The target is a putative integron gene cassette protein from an unclassified Hyphomicrobium: MTNEPRHRRTGETLSEVIAQHPNELPYDAVALMHIVPTGRVNFGLTGDALTDYVRRSVRALLEAGAVPVTHIPGNGYEFTYETKYGSTIDEITEGVVKEWLTLPDDPLVLAGEGAWFARPDPKFPKYVKLD

The starting nanobody, numbered sequentially along its chain, is: QVQLVESGGGSVQAGGSLRLSCAASGVITRSSVMGWFRQAPGKQREFVAAILVRQDIPYYADSVKGRFTITRDNAKNTMYLQMDSLKPEDTAVYYCNAETVYGPRDYDEYWGQGTQVTVSS

The predicted pose of the binder on its target:
Amino acid sequence: MTNEPRHRRTGETLSEVIAQHPNELPYDAVALMHIVPTGRVNFGLTGDALTDYVRRSVRALLEAGAVPVTHIPGNGYEFTYETKYGSTIDEITEGVVKEWLTLPDDPLVLAGEGAWFARPDPKFPKYVKLD
Amino acid sequence: QVQLVESGGGSVQAGGSLRLSCAASGVITRSSVMGWFRQAPGKQREFVAAILVRQDIPYYADSVKGRFTITRDNAKNTMYLQMDSLKPEDTAVYYCNAETVYGPRDYDEYWGQGTQVTVSS
Repeated sequence: MTNEPRHRRTGETLSEVIAQHPNELPYDAVALMHIVPTGRVNFGLTGDALTDYVRRSVRALLEAGAVPVTHIPGNGYEFTYETKYGSTIDEITEGVVKEWLTLPDDPLVLAGEGAWFARPDPKFPKYVKLD
Repeated sequence: QVQLVESGGGSVQAGGSLRLSCAASGVITRSSVMGWFRQAPGKQREFVAAILVRQDIPYYADSVKGRFTITRDNAKNTMYLQMDSLKPEDTAVYYCNAETVYGPRDYDEYWGQGTQVTVSS
């Protein structure tokens, strides 16, 4: 039995929350704006503990088949694949974390500047549409 | 298309309370950030509070922390700002804001028309 931090509202453990991030992928993209505030506010994480939680969360999404995405210029509803982080799970995870650590601690900055992850959809190979 | 309608403004004495509402029509997505800004006469519009729709995590300007509470009722598609311990410095037009973020640098932004809050000594 571990003494993991628990979510201040739901009582879920940190490991349970990390394992649940991929459950959103059938419905919505998952971004650092969803991941980082949860760790910082709902679990009280800072410093290396917050960074470890973010790494584990990104890895969980990638292991579940998500890929980094960016938008199609001039269309606010569609994504395409983001390749700047590399191609392996390790490369993408470290690239995402390195980028995030340069950003102000502001959820709107995370939304605009941080990574977004979505499941590839064979029906929309160039585009992922948010619900 | 999202339309935002504020209500609940008015006049109160210092130390009093008001509750603002922001009813949204149209789709507020799970990646939306909703919030309140205010503008006093002769001043620039300033951030008051925001809420992350998906996680239900509130954020506050330092000047209102501990006095104001932002909440959201998903079923009514309505956001609230409970304002307690009001001060004359809180006098302003309060604006509801919604930002639906779809990706890096890609969002739709919506504003209400504003509701006046006046706090007298």

Every structure and binding effect described here is a computational prediction, not a measurement.

The first variant is L52→Q/Y59→I, in CDR2. L52 lies against the target's P37 and P107, and Y59 also rests on P107. The pair is predicted to impair binding, so the starting design remains the parent. Q52 keeps P37 and hydrogen-bonds to the target's M33 backbone, while I59 still meets P107. The binder's Q55 loses its own bond to M33, suggesting that a polar residue at 52 may merely replace an existing interaction.

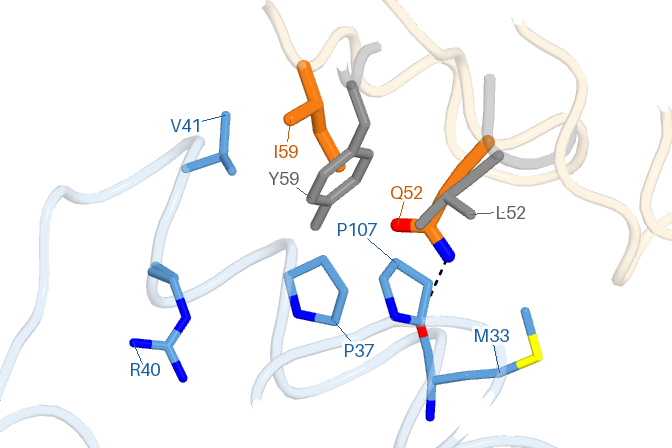
L52→Q/Y59→I beside target M33, P37 and P107, with old side chains gray, new ones orange and target residues blue. Only one of the repeated predictions is pictured each time, with dashes for its possible hydrogen bonds; the text follows the consensus of the predictions, so the two can differ.

In L52→V/R54→T/G103→V, the leucine changes along with R54, which forms a salt bridge to target E24 and hydrogen bonds to H34 and the A29 backbone. G103 only grazes the target's F79, A111 and W116. Predicted affinity decreases sharply, and no reliable complex emerges. Threonine has neither arginine's reach nor its charge, a plausible cause, though either valine could contribute.

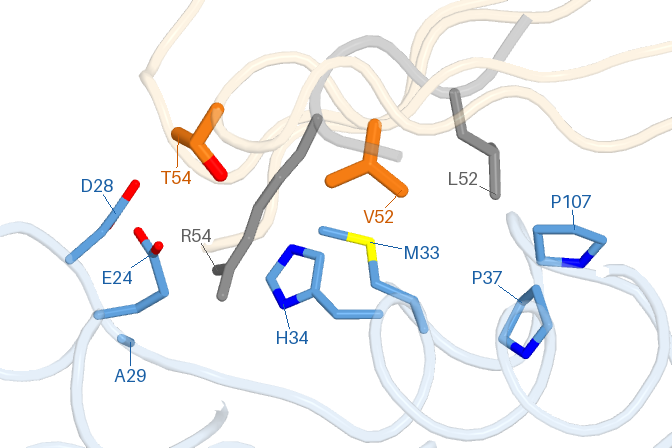
R54→T and L52→V with target E24, A29, H34 and P37.

L52→G/V101→E/D108→Y alters the leucine on the two target prolines, a CDR3 valine on target W116, and an aspartate with no lasting contact. It is expected to reduce affinity greatly, and the binder cannot be placed with confidence. Removing one nonpolar side chain and replacing another with a charged one probably undermines the packing.

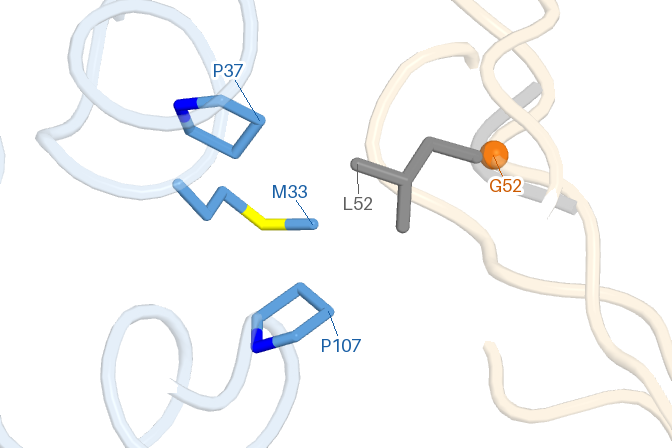
An overlay of L52→G near target M33, P37 and P107.

Y102→V shrinks a CDR3 residue that sits against the target's G76. This mutation is computed to be favorable, and the variant becomes the parent. V102 retains G76 and hydrogen-bonds, backbone to backbone, with target G74 and N75. The smaller side chain likely lets the two main chains approach.

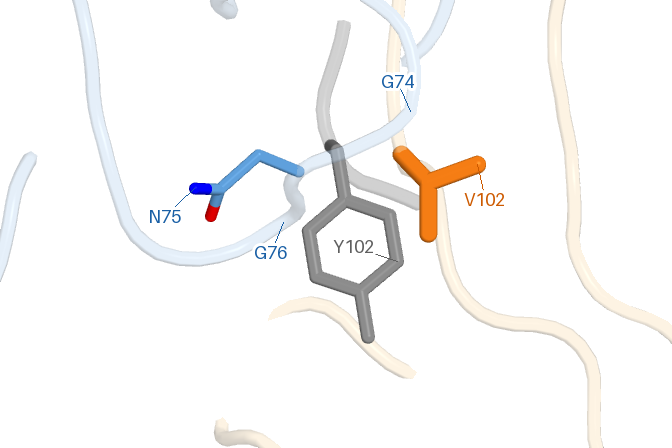
An overlay of Y102→V with target G74, N75 and G76.

V33→I/D106→N changes a CDR1 valine touching target L108 and a CDR3 aspartate that now only brushes target G74. The combination is predicted to boost binding and is carried forward. I33 reaches the target's M33 and P107 as well as L108, and N106 settles against target H71. The extra carbon seems to fill a nonpolar patch, although the two mutations cannot be credited separately.

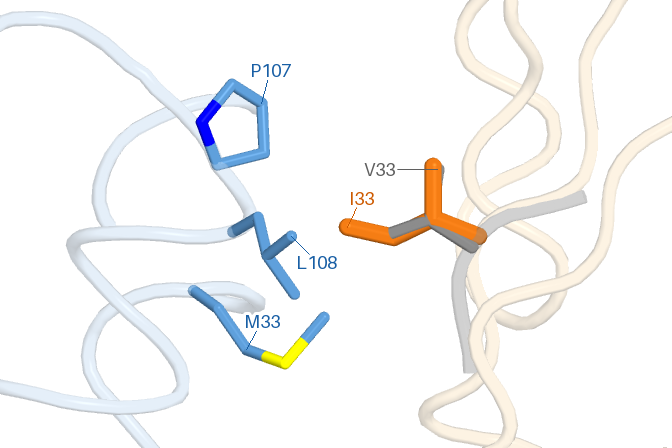
V33→I among target M33, P107 and L108.

In Q55→E/E99→Q, the original Q55 leans on target H34 and hydrogen-bonds to the backbone of M33 and H34, while E99 contacts target L108. Predicted affinity is essentially unchanged, and the parent stays. E55 gives up those bonds but remains against H34, and its backbone bonds to target R9. Q99 still touches L108. The preserved packing may matter more here than charge.

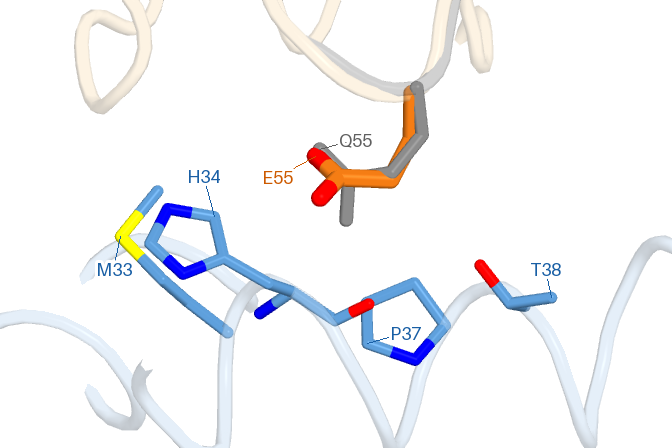
Q55→E with target M33, H34, P37 and T38.

D56→N/Y107→Q removes the charge that pairs with target R9 and replaces a tyrosine lacking any steady contact. Binding is computed to stay about level, so neither mutation is kept. N56 is left at the fringe of R9, and Q107 skims the target's L108, A111 and G112. The salt bridge appears dispensable, perhaps because water competes for it.

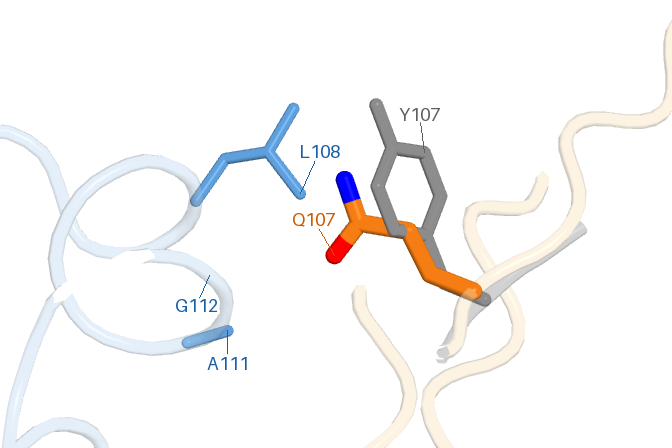
Y107→Q near target L108, A111 and G112.

Y59→K, on its own, replaces the ring resting on target P107. It is predicted to diminish binding severely, with no credible bound arrangement. Aromatic faces pack well on proline rings, and a flexible, charged lysine is probably a poor substitute.

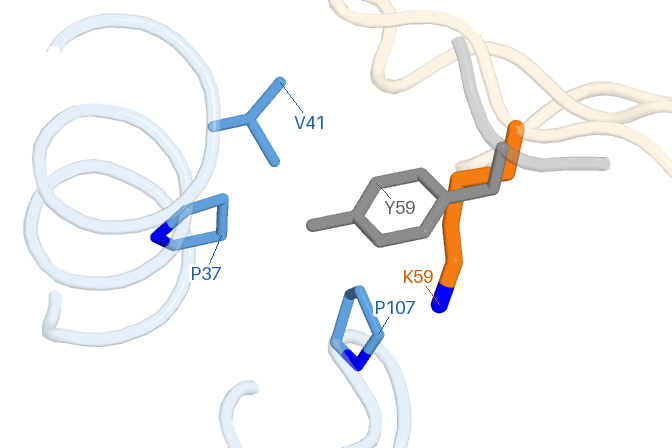
Y59→K with target P37, V41 and P107.

I57→L/N106→Q involves an isoleucine lying along the target helix at P37, V41 and N42, and the asparagine on target H71. Predicted affinity decreases, and the parent is retained. L57 loses N42, while Q106 keeps H71 and hydrogen-bonds to it. Leucine's different branching may fit the helix less well, or glutamine may be too long.

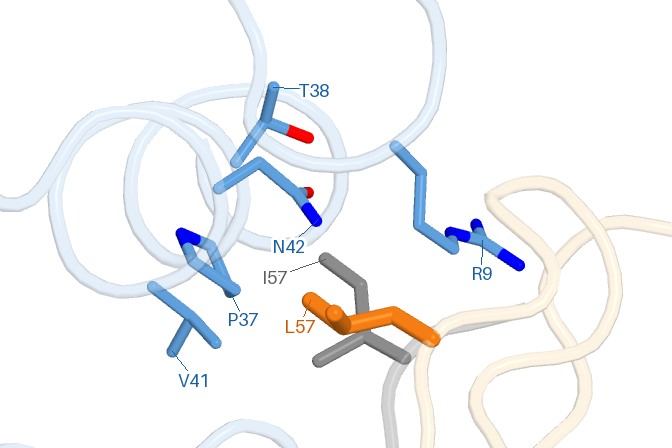
I57→L beside target P37, V41 and N42.

N106→G removes the side chain that meets target H71. The mutation is computed to be unfavorable and is dropped. Glycine hardly reaches the histidine, and the binder's I33 and R105 lose target P107 and G112, respectively, although V102 picks up target Y77. A side chain at 106 probably helps seat CDR3.

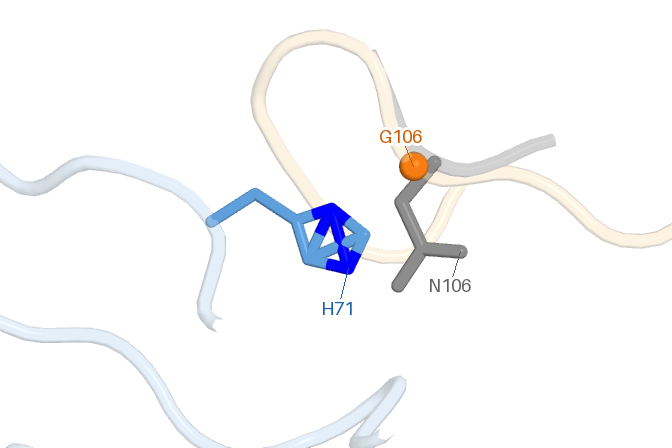
N106→G next to target H71.

P104→N replaces a CDR3 proline nestled against the target's T70, F79 and W116. A large reduction in affinity is expected, and the parent stands. N104 hydrogen-bonds to T70, but the packing is lost and the binder shifts, breaking the bond from its S31 to target H34. Proline likely supplies both a nonpolar surface and a stiff loop, which a hydrogen bond cannot replace.

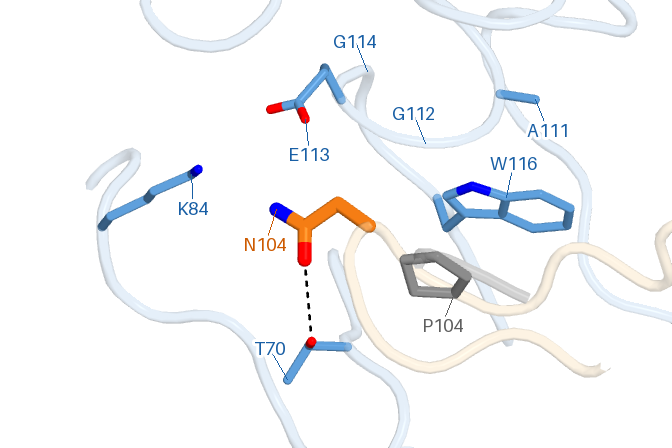
P104→N with target T70, G112, E113 and W116.

I33→R/Y59→R substitutes the isoleucine on target M33, P107 and L108 and the tyrosine on P107. The variant is predicted to impair binding drastically and yields no dependable complex. Both arginines would bring charge to a nonpolar surface, echoing the lysine at 59.

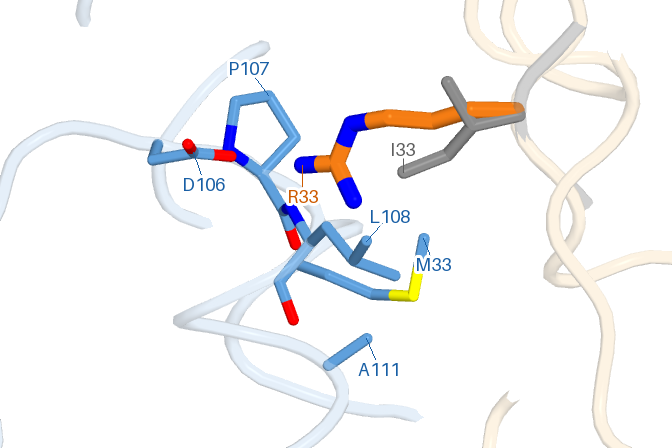
An overlay of I33→R near target M33, P107 and L108.

E99→R/V101→F changes the glutamate touching target L108 and the valine against target A111 and W116. Predicted affinity increases, making this the new parent. Both new residues keep their predecessors' partners, so the contacts alone do not explain the gain. Phenylalanine may cover the same site more fully, but the charge reversal at 99 could also be responsible.

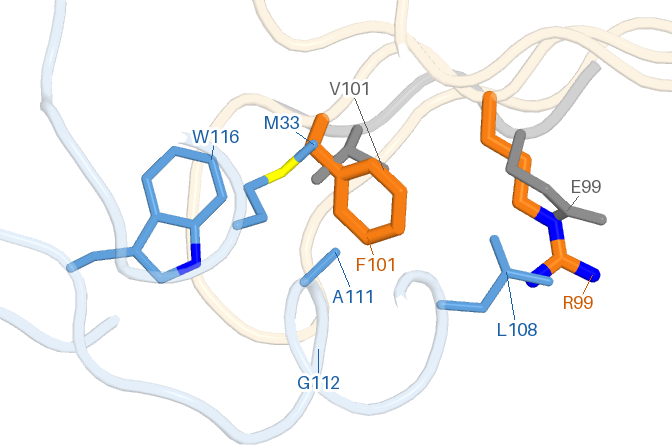
V101→F and E99→R with target L108, A111 and W116.

L52→W/Y59→T enlarges the residue on target P37 and P107 and shrinks its neighbor on P107. It is computed to be strongly unfavorable and is set aside. Yet W52 retains both prolines and adds packing and a backbone hydrogen bond at target M33, while T59 still touches P107. The contacts offer no clear explanation, though crowding by tryptophan or loss of the tyrosine ring may outweigh the additions.

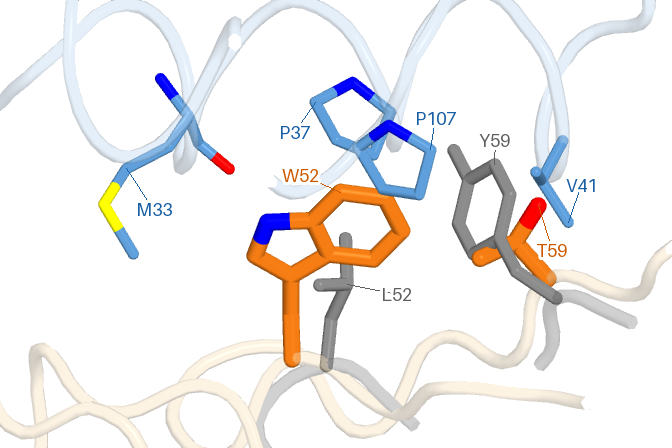
L52→W/Y59→T with target M33, P37 and P107.

In P58→T/T100→Q/N106→S, only N106 has a consistent target partner, H71, which it touches and hydrogen-bonds in this parent. The variant is expected to enhance affinity and takes over as the parent. S106 stays against H71 without the bond, and T58 and Q100 make no stable contact. Elsewhere, the binder's R54 gains a salt bridge to target D28, F101 reaches target M33 and V102 meets H71, while L52 leaves P107. The loops may have reseated, but no single mutation can be credited.

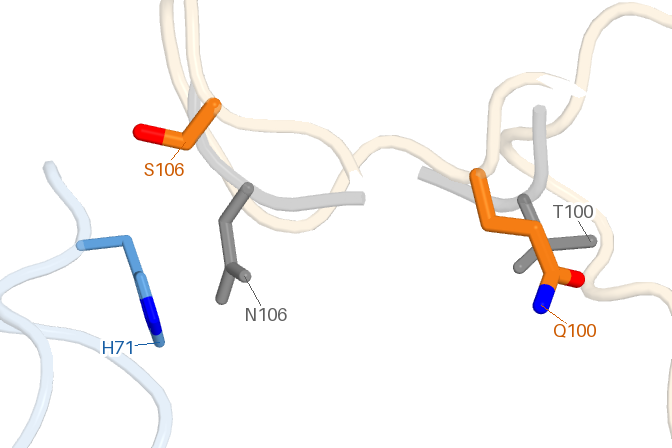
N106→S and T100→Q, shown with target H71.

L52→D/Y59→F changes the leucine now resting on target P37 and the tyrosine on P107. The pair is predicted to diminish binding and is not adopted. F59 contacts both prolines, but D52 leaves P37 and only grazes target H34. The binder's S31 and R54 also lose their links to H34 and D28, respectively. Since the ring at 59 survives, the aspartate is the likelier cause.

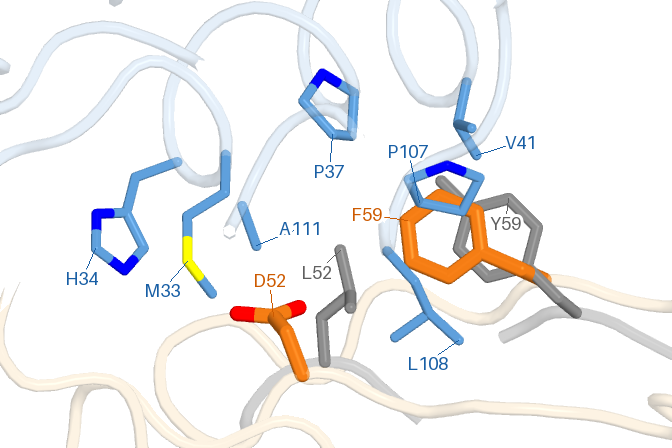
Y59→F and L52→D with target H34, P37 and P107.

The best design overall carries V33→I/P58→T/E99→R/T100→Q/V101→F/Y102→V/D106→S, and its predicted affinity is far higher than that of the starting nanobody: QVQLVESGGGSVQAGGSLRLSCAASGVITRSSIMGWFRQAPGKQREFVAAILVRQDITYYADSVKGRFTITRDNAKNTMYLQMDSLKPEDTAVYYCNARQFVGPRSYDEYWGQGTQVTVSS

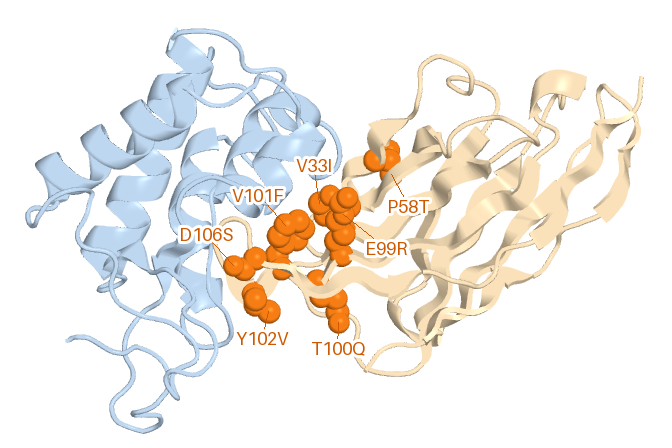
The final complex, with the target pale blue, the binder pale orange and side chains that differ from the start as orange spheres.

For this target, the predictions favor a largely nonpolar interface. The binder's I33 covers target M33, L52 and I57 lie on the helix around P37, and an aromatic ring at 59 meets P107. Every variant that alters L52 or Y59 is computed to be unfavorable, although L52 is never changed alone. In CDR3, the preferred residues are proline at 104 against target T70 and W116, phenylalanine at 101 over M33, A111, G112 and W116, and the compact valine at 102. Position 106 suits a small polar side chain, serine or asparagine, beside target H71.

Among the binder's polar residues, R54 appears worth keeping for its reach to the target's acidic E24 and D28, as does S31 for its bond to H34. Positions 55, 56 and 99 seem more tolerant. The predictions argue against charge at 33, 52 or 59, glycine at 106, and giving up close nonpolar packing for a new hydrogen bond.